Stepwise mutation of a minibinder against a putative transposase

The target is a putative transposase from Actinomycetes, possibly a single domain of it: MAAIWAGIDAGKTHHHCVVIDESGRRLLSRRVANDEPELTELLADVLALGDGVTWAIDLADGGAALAIAILLNQDQPVHYISGRAVHRASEGYRGEGKTDAKDAAVIADQLRVRRDLHPLRGGDDRRHRPDLQPAGHRARRGH

The starting binder has 65 residues: MKFRLTIRKEKDGKYYMYLEPVKAKGYLSVPSESLEEIRRIASDLTREFRRHGFTVLVQEELDLN

Modelled complex:
Amino acid sequence: MAAIWAGIDAGKTHHHCVVIDESGRRLLSRRVANDEPELTELLADVLALGDGVTWAIDLADGGAALAIAILLNQDQPVHYISGRAVHRASEGYRGEGKTDAKDAAVIADQLRVRRDLHPLRGGDDRRHRPDLQPAGHRARRGH
Amino acid sequence: MKFRLTIRKEKDGKYYMYLEPVKAKGYLSVPSESLEEIRRIASDLTREFRRHGFTVLVQEELDLN
Repeated sequence: MAAIWAGIDAGKTHHHCVVIDESGRRLLSRRVANDEPELTELLADVLALGDGVTWAIDLADGGAALAIAILLNQDQPVHYISGRAVHRASEGYRGEGKTDAKDAAVIADQLRVRRDLHPLRGGDDRRHRPDLQPAGHRARRGH
Repeated sequence: MKFRLTIRKEKDGKYYMYLEPVKAKGYLSVPSESLEEIRRIASDLTREFRRHGFTVLVQEELDLN
């Protein structure tokens, strides 16, 4: 199963999720209601697309709370991305028609690329996160 | 659902909010240069989590002496 990246452009009533593969090809683009049944269905469909989903979400106004809760309780690592990082990254994307889908796609692609742009977090910064988790548990990196 | 939210200053000089469920392996980390911003994000997220009926145990591991 290939690694995939899921970006969520969070809203108060609806979200937009885009999933991309290693080449940046869009595997899924879906608008979902901000409620537990639709978010749970989205998660199941995304997990079926690949084995090793990395999620990114914008926390701009708290609309993402339910999505975050569901993802975390399904063992998903979730990364924060700021609206400024999304805006900066979006300047490199042209030809996108819809704003919500573009924002979600930018979020996903920034997550895929940002791991290469911030290697300094691969070291000791992850060590303290194992202290926050049950014994015998190490999420993808402790550093 | 039950979560632990931790605010901590790390070696890079930044403040981090860590959010993790008690009985699962997911996590979220949020960095900021501003403790005030991190506390605001944590407060807002905690409020929204509790509005959904989730329990959030909040702790600060900061040197504020």

All structures and binding outcomes here are computed, not measured.

The first mutant of the binder is Lys25→Tyr + Tyr27→Asp. In the starting template, loop residue Lys25 makes a backbone hydrogen bond to target Asp75, while Tyr27, in strand 3, lies against target Pro77 and pairs its backbone with target Val78. Owing to these mutations, the modelled complex weakens greatly. Neither new residue keeps a steady contact, the binder shifts, and its Gly26 loses a backbone hydrogen bond to target Leu72. Disrupted backbone pairing is the likely cause, and the template is kept.

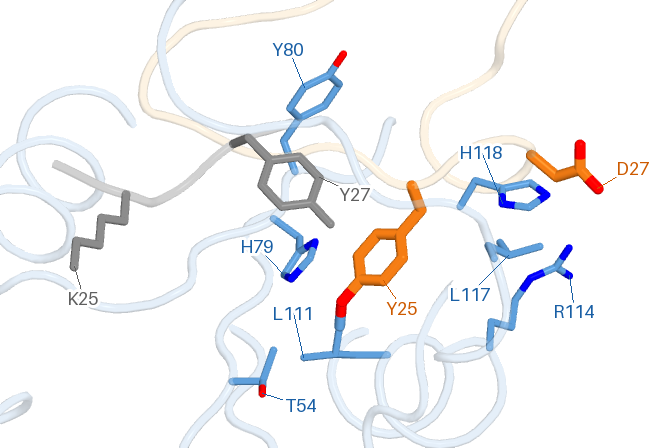
Tyr27→Asp and Lys25→Tyr near target His79, Tyr80 and Leu117, with the old binder laid onto the new pose, old side chains gray, new ones orange and target residues blue. Dashes in these pictures mark polar contacts in a single prediction; the text counts only contacts that most of the models share.

Phe3→Tyr + Lys25→Pro changes a strand 1 ring that rests on target Ala69 and Leu72, along with the lysine beside target Asp75. With this pair, the binder is predicted to hold the target far less firmly, so the template stays. Tyr3 reaches only target Ala69, and the backbone hydrogen bonds from binder positions 25 and 26 disappear. Proline lacks an amide hydrogen and restricts the backbone, which plausibly unsettles this loop.

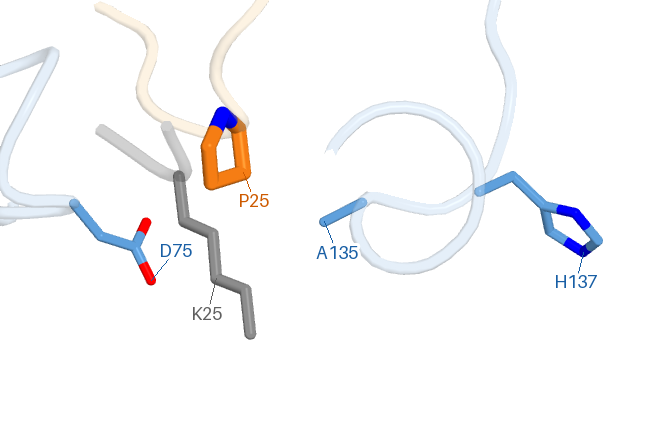
Lys25→Pro with target Asp75, Ala135 and His137.

In Tyr18→Phe + Ala24→Glu, the original strand 2 tyrosine contacts target His128 and Arg129, and the loop alanine contacts target Asn73. The pair is expected to weaken the complex and is dropped. Phe18 has no steady partner, while Glu24 still meets target Asn73 but brings its negative charge close to target Asp75. Both the lost ring contacts and charge repulsion may contribute.

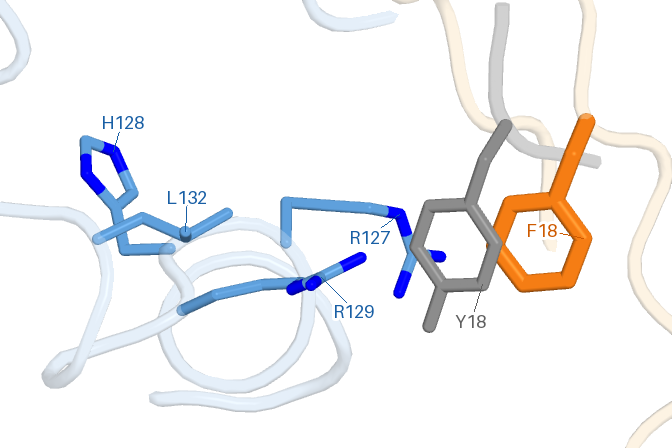
Tyr18→Phe with target Arg127, His128, Arg129 and Leu132.

Next comes Arg8→Ala + Lys25→Arg + Leu28→Tyr. Arg8 in strand 1 grazes target His128, Lys25 adjoins target Asp75, and Leu28 in strand 3 sits among target Ile68, Leu72 and Val78. Predicted binding strength seems about level with that of the template, which is retained. Ala8 grazes target Arg121, and Arg25 preserves the lysine's contacts. Tyr28 keeps the leucine's partners, adds target Leu59, His79 and Tyr80, and hydrogen-bonds to the backbone of target Ile57. The site apparently accommodates a larger residue, although the extra contacts bring no net gain in this combination.

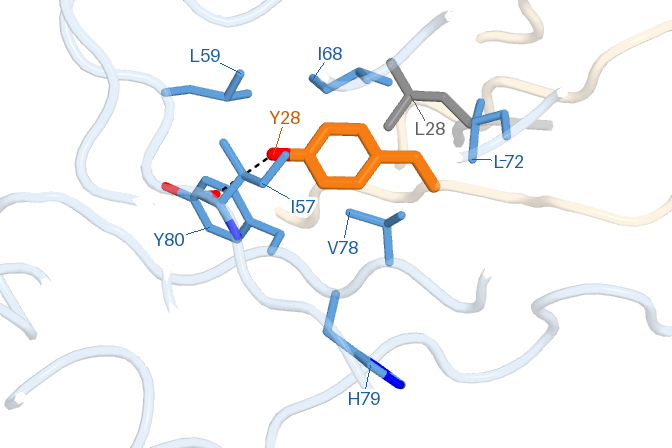
Leu28→Tyr with target Ile57, Leu59, Ile68, Leu72 and Val78.

Glu10→Arg + Lys25→Ile + Leu45→Val replaces a strand 1 glutamate hydrogen-bonded to target His128, the lysine at target Asp75, and a helix leucine touching target Ala65. The net prediction is poorer binding, and the template stands. Arg10 forms a salt bridge with target Asp125 and Ile25 keeps the lysine's contacts, but Val45 loses touch with the target and binder His52 leaves target Leu66. Valine may be too short to span the gap between the two proteins' helices.

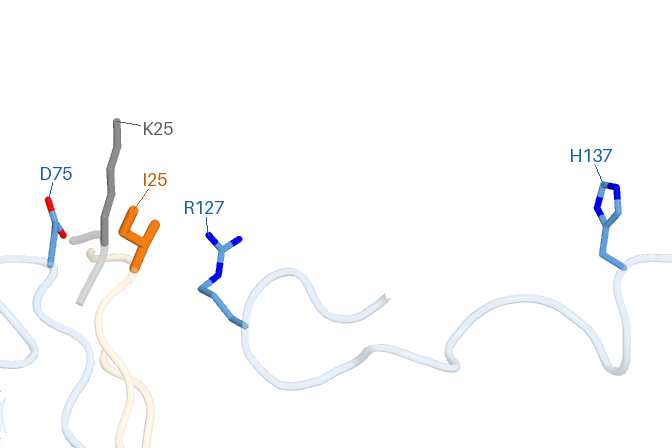
Lys25→Ile with target Asp75, Arg127 and His137.

Glu10→Gln + Tyr27→Glu alters the hydrogen-bond partner of target His128 and the ring lying on target Pro77. After these mutations, the modelled complex is about as stable as before, and neither is adopted. Gln10 has no steady contact, and Glu27 gives up the ring's packing while remaining paired with the backbone of target Val78. Comparison with the Asp27 mutant, which loses that pairing, suggests that the backbone bond matters more here than the ring.

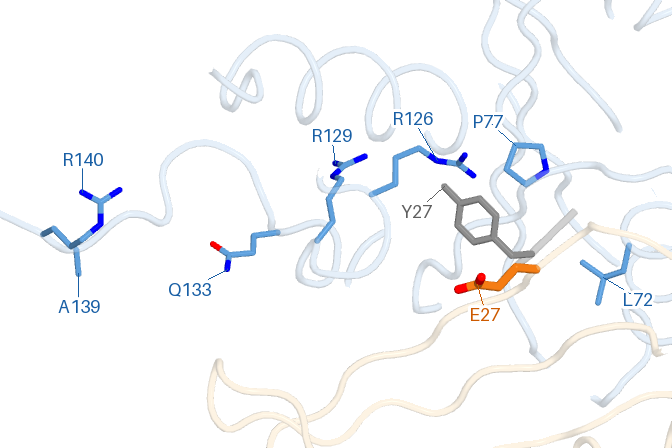
Tyr27→Glu with target Leu72, Pro77, Arg126 and Arg129.

Arg8→Lys + Tyr18→Phe + Lys25→Ser involves the arginine grazing target His128, the tyrosine against target His128 and Arg129, and the lysine at target Asp75. With these changes, the binder is predicted to hold the target about as firmly, leaving the template unchanged. Lys8 and Phe18 lack steady contacts. Ser25 adds a side-chain hydrogen bond to target Asp75, and binder Tyr27 gains backbone pairing with target Gln76. Gains along the strand edge may offset the losses elsewhere.

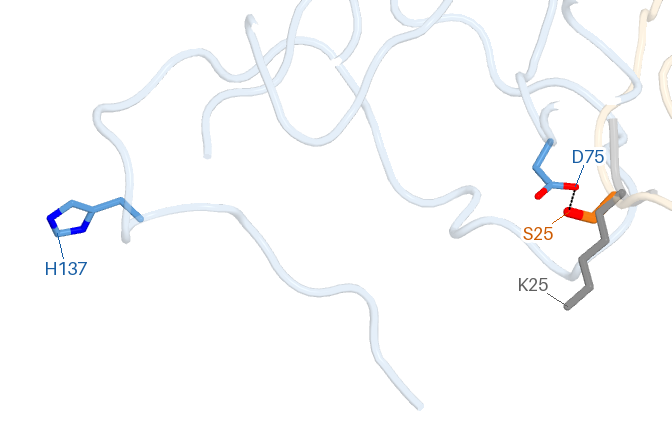
Lys25→Ser with target Asp75 and His137.

In Glu10→Tyr + Phe49→Met, the outgoing glutamate bonds to target His128, and the helix phenylalanine covers target Ala65, Ile68 and Ala69. The pair is expected to strengthen the complex, and this mutant becomes the template. Tyr10 lies against target His128 and Arg129, whereas Met49 touches only target Ala65. As the binder shifts, its Tyr18 moves from target His128 to Leu120, and its Tyr27 pairs with target Gln76. The broad ring at position 10 and a more flexible side chain at 49 may allow better seating, but their effects cannot be separated.

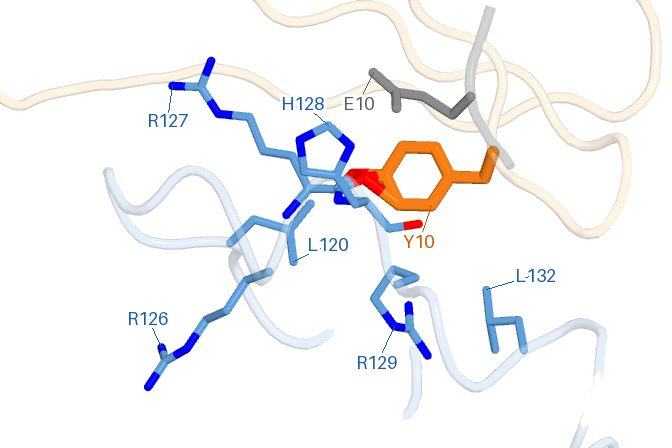
Glu10→Tyr with target Leu120, His128 and Arg129.

Phe3→Tyr + Tyr16→Trp + His52→Leu is made on this template, where Phe3 touches target Ala69, Leu72 and Asn73, Tyr16 in strand 2 touches target Leu120, and His52 in the helix touches target Leu66. Computed binding strength is higher than for the template, and all three mutations are carried forward. Tyr3 hydrogen-bonds to the backbone of target Ala69, Trp16 rests on target Pro119, and Leu52 spans target Ala65 and Leu66, although binder Met49 and Phe54 lose some packing. Aromatic rings pack well against proline and leucine suits a nonpolar helix face, so several changes could contribute.

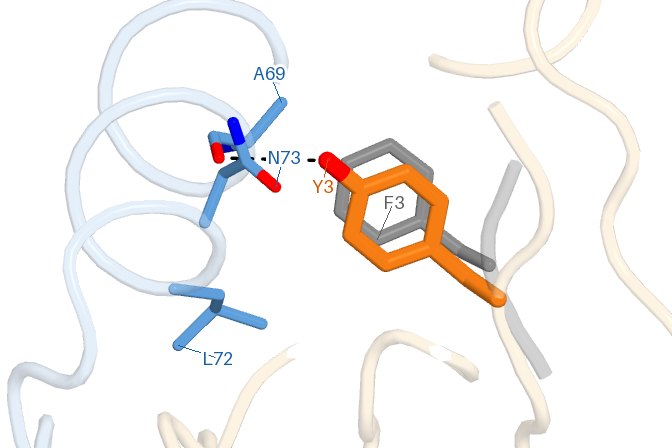
Phe3→Tyr with target Ala69, Leu72 and Asn73.

Lys25→Tyr + Leu28→Val changes the lysine at target Asp75 and the leucine among target Ile68, Leu72 and Val78. The overall prediction is much poorer binding, and the mutant is discarded. Both new residues keep their predecessors' partners, but the binder shifts and its Tyr3 loses the hydrogen bond to target Ala69. Valine may fill the hydrophobic site less well, though the contacts alone do not explain so large a loss.

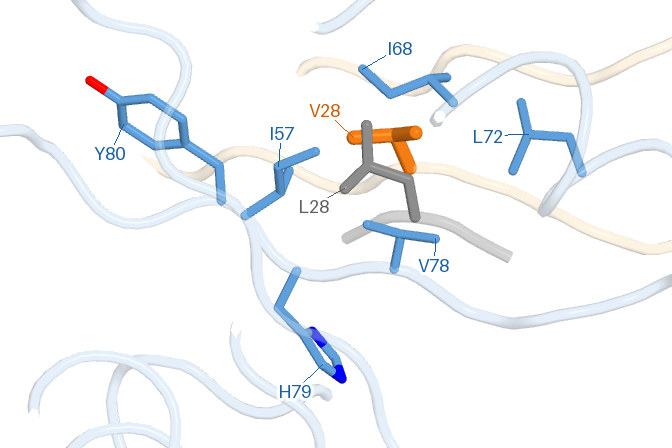
Leu28→Val with target Ile68, Leu72, Val78 and Tyr80.

Tyr3→Phe + Tyr18→Phe removes the hydroxyls from Tyr3, which bonds to the backbone of target Ala69, and Tyr18, which contacts target Leu120. Owing to these mutations, the predicted complex strengthens, and the mutant becomes the template. The restored Phe3 still lies on target Ala69 and Leu72, so the hydrogen bond appears dispensable, and Phe18 now meets target Pro119. Phe18 finds no steady partner in earlier mutants, suggesting that its value depends on a pose that brings the proline within reach.

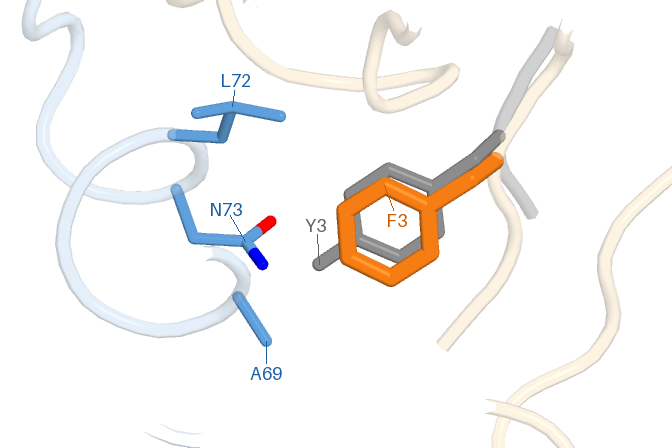
Tyr3→Phe with target Ala69, Leu72 and Asn73.

Trp16→Phe + Leu19→Ser alters strand 2, where Trp16 now contacts target Pro119 and Leu132, and Leu19 contacts target Leu72. With this pair, the binder is expected to grip the target far less firmly, so the template is kept. The binder adopts a different pose, in which Phe16 only brushes target Leu120 and Ser19 has no lasting contact. Removing nonpolar bulk from separate parts of the interface probably undermines the original seating.

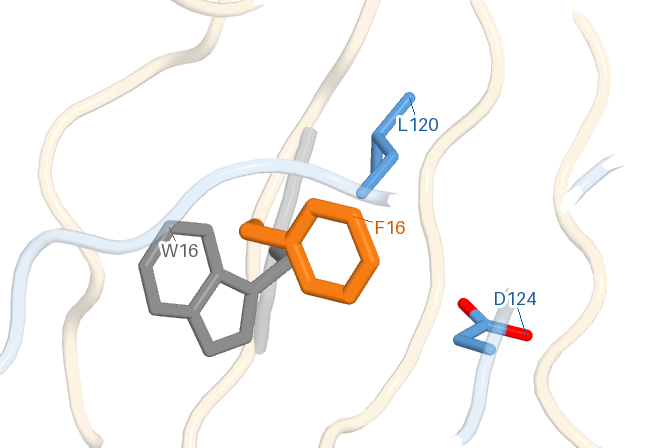
Trp16→Phe with target Leu120 and Asp124, the old binder laid onto the new pose.

Lys11→Tyr + Leu64→Phe changes two loop residues. Lys11 pairs its backbone with target Gln133, and Leu64 lies against target Arg138 and Ala139. Modelled binding strength seems roughly equal to that of the template, which remains in place. Tyr11 only skims target Gln133 to Ala135, and Phe64 skims target Leu132. The original contacts with this target loop therefore seem to contribute little.

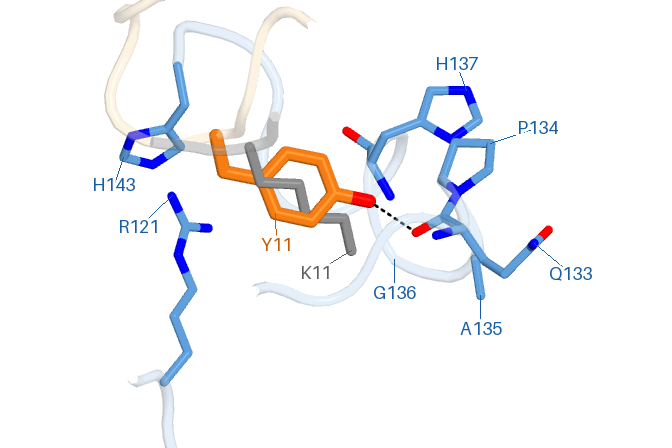
Lys11→Tyr with target Gln133, Pro134 and Ala135.

Leu19→Phe + Met49→Lys replaces the leucine on target Leu72 and a methionine in light contact with target Ala65 and Ala69. The predicted result is far poorer binding, and neither mutation is kept. No reliable pose emerges, so new contacts cannot be assigned. A ring at position 19 might crowd the interface, and lysine would bring a charge to a nonpolar helix face, but both explanations are conjecture.

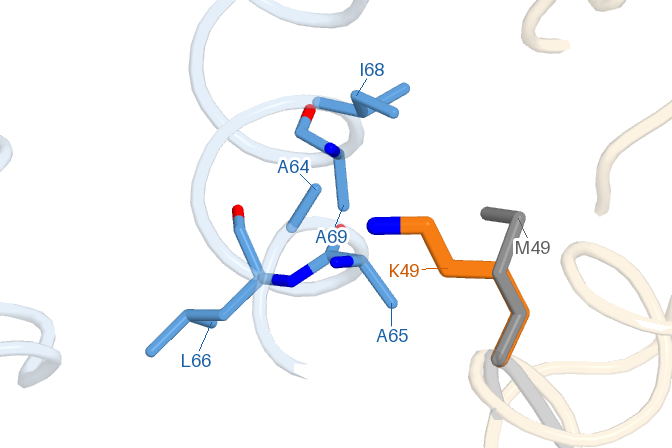
Met49→Lys with target Ala65, Ile68 and Ala69, the mutant laid onto the template's pose.

In Phe3→His + Lys11→Leu, the original ring rests on target Ala69 and Leu72, and the lysine pairs with target Gln133. Following these mutations, the computed complex holds together much as before, and the template stays. His3 hydrogen-bonds to target Asn73, and Leu11 touches target Asp131. A compact ring with a polar contact may substitute for the phenylalanine's packing, and the backbone bond at binder position 11 again looks expendable.

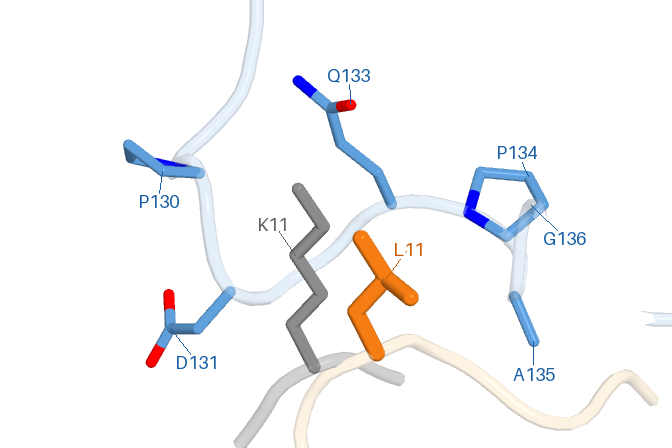
Lys11→Leu with target Pro130, Asp131 and Gln133.

Phe3→Arg + Asp12→Gly replaces the same ring on target Ala69 and Leu72, plus a loop aspartate that grazes target Leu132. With these mutations, the binder is predicted to hold the target much less firmly, and both are dropped. Arg3 bonds to target Asn73, but the pose shifts, separating binder Met1 from target Asn73 and binder Phe18 from target Pro119, and breaking the bond from binder Gly26 to target Leu72. Since His3 makes a similar exchange of contacts without net cost, arginine's length and charge, or a loop loosened by glycine, are likelier causes.

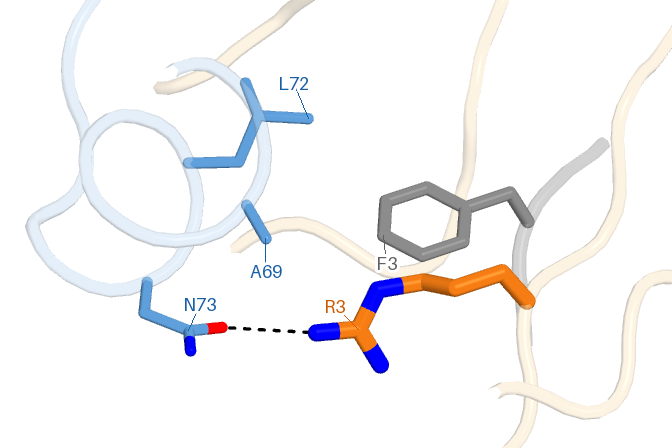
Phe3→Arg with target Ala69, Leu72 and Asn73.

The next mutant is Arg8→Asp + Lys25→Tyr + Ser29→His. Arg8 now lies against the like-charged target Arg138, and Lys25 adjoins target Asp75. Ser29, in strand 3, pairs with the backbone of target Val78 and Tyr80, hydrogen-bonds to target His79 and touches target Pro119. The combination is expected to weaken the complex and is not adopted. Asp8 grazes target Pro134, and Tyr25 keeps the lysine's contacts. His29 meets target Arg129 and Pro130 but stays bonded only to target Val78, while binder Trp16 and Phe18 leave target Pro119. Bulk at position 29 may outweigh any relief of charge repulsion, though every Tyr25 mutant also fares poorly.

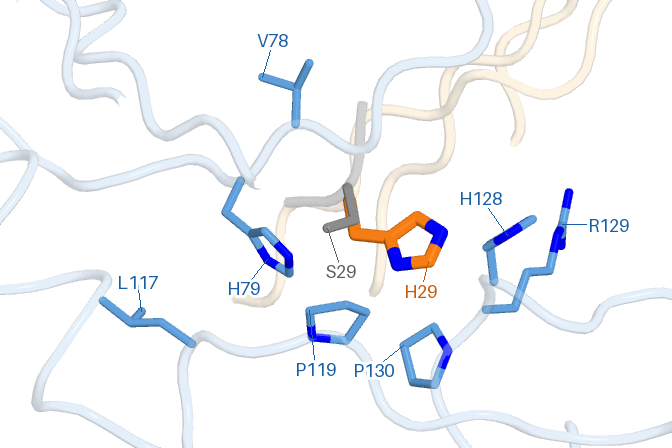
Ser29→His with target Val78, His79, Pro119, Arg129 and Pro130.

Pro21→Leu + Tyr27→Gln changes a strand 2 proline on target Leu72 and the tyrosine that now covers target Pro77, His79 and Pro119. Predicted binding strength is lower than for the template, which is retained. Leu21 touches target Leu72 and Asn73, and Gln27 keeps its backbone pairing but none of the ring's packing. Binder Gly26 and Leu28 lose target Leu72, and binder Ala24 loses target Asn73. The larger residue at 21 may displace these neighbors, and the ring at 27 may matter more now than in the starting pose.

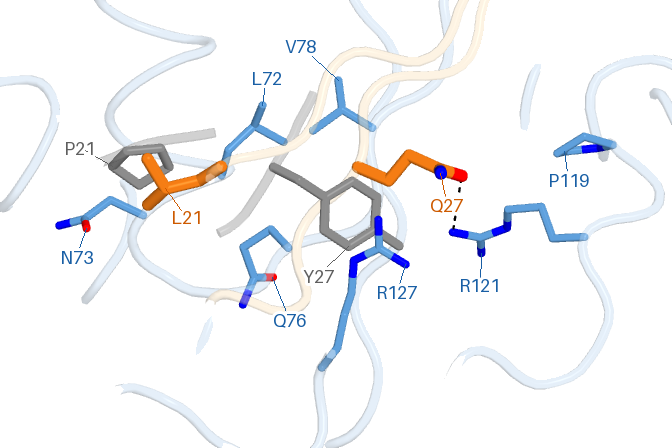
Tyr27→Gln and Pro21→Leu with target Leu72, Asn73, Gln76, Val78 and Pro119.

Tyr10→Leu + Ser29→Tyr replaces the ring now lying along target Leu132, Gln133 and Pro134, and the serine bonded to target Val78, His79 and Tyr80. On balance, the prediction is poorer binding, and the template stands. Leu10 touches target Asp125 instead, Tyr29 keeps only the contact with target Pro119, and binder Ile41 leaves target Tyr80. As with histidine, a large side chain at 29 appears to interfere with strand pairing, although losing the ring at 10 may add to the effect.

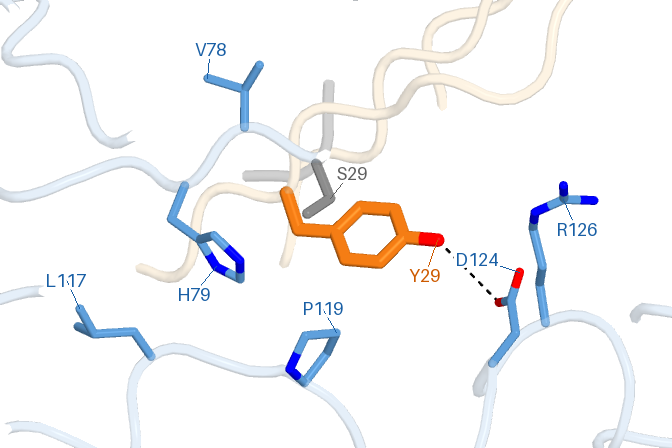
Ser29→Tyr with target Val78, His79, Leu117 and Pro119.

The best design overall carries Glu10→Tyr + Tyr16→Trp + Tyr18→Phe + Phe49→Met + His52→Leu. Its interface is modelled with confidence, and it is predicted to bind far better than the starting binder.

Its sequence is: MKFRLTIRKYKDGKYWMFLEPVKAKGYLSVPSESLEEIRRIASDLTREMRRLGFTVLVQEELDLN

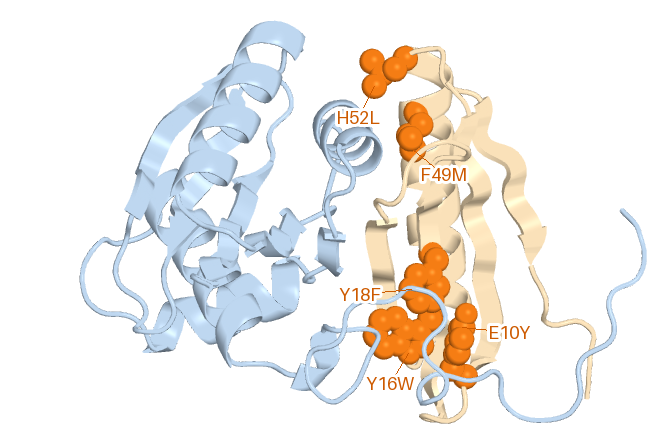
The whole final complex, with the target pale blue, the binder pale orange and the side chains that differ from the start as orange spheres.

The predictions favor a binder that lays a strand along target Gln76 to Tyr80. Binder Tyr27 and Ser29 supply the backbone pairing, extended by bonds from Lys25 to target Asp75 and from Gly26 to target Leu72. Position 29 does best with a small polar side chain, while a ring at 27 adds packing. Position 25 accepts lysine, arginine or serine.

Beside this strand, the predictions favor nonpolar cover for the target helix from Ala65 to Leu72. Binder Phe3, Leu19, Pro21 and Leu28 surround target Leu72, and binder Leu45 and Leu52 meet the helix around target Ala65. Histidine at 3 and tyrosine at 28 appear tolerated. Aromatic residues at binder positions 10, 16 and 18 suit the target loops at Pro119 and Leu132 to Pro134, whereas binder positions 11 and 64 seem less important.

The predictions disfavor bulky residues at binder position 29, tyrosine, proline or isoleucine at 25, aspartate at 27, valine at 28 or 45, and replacement of Leu19 or Pro21. They also argue against an acid at 24, near target Asp75, and long cationic side chains at 3 or 49, facing the target helix. Because every mutant combines several mutations, these preferences for individual positions remain inferences.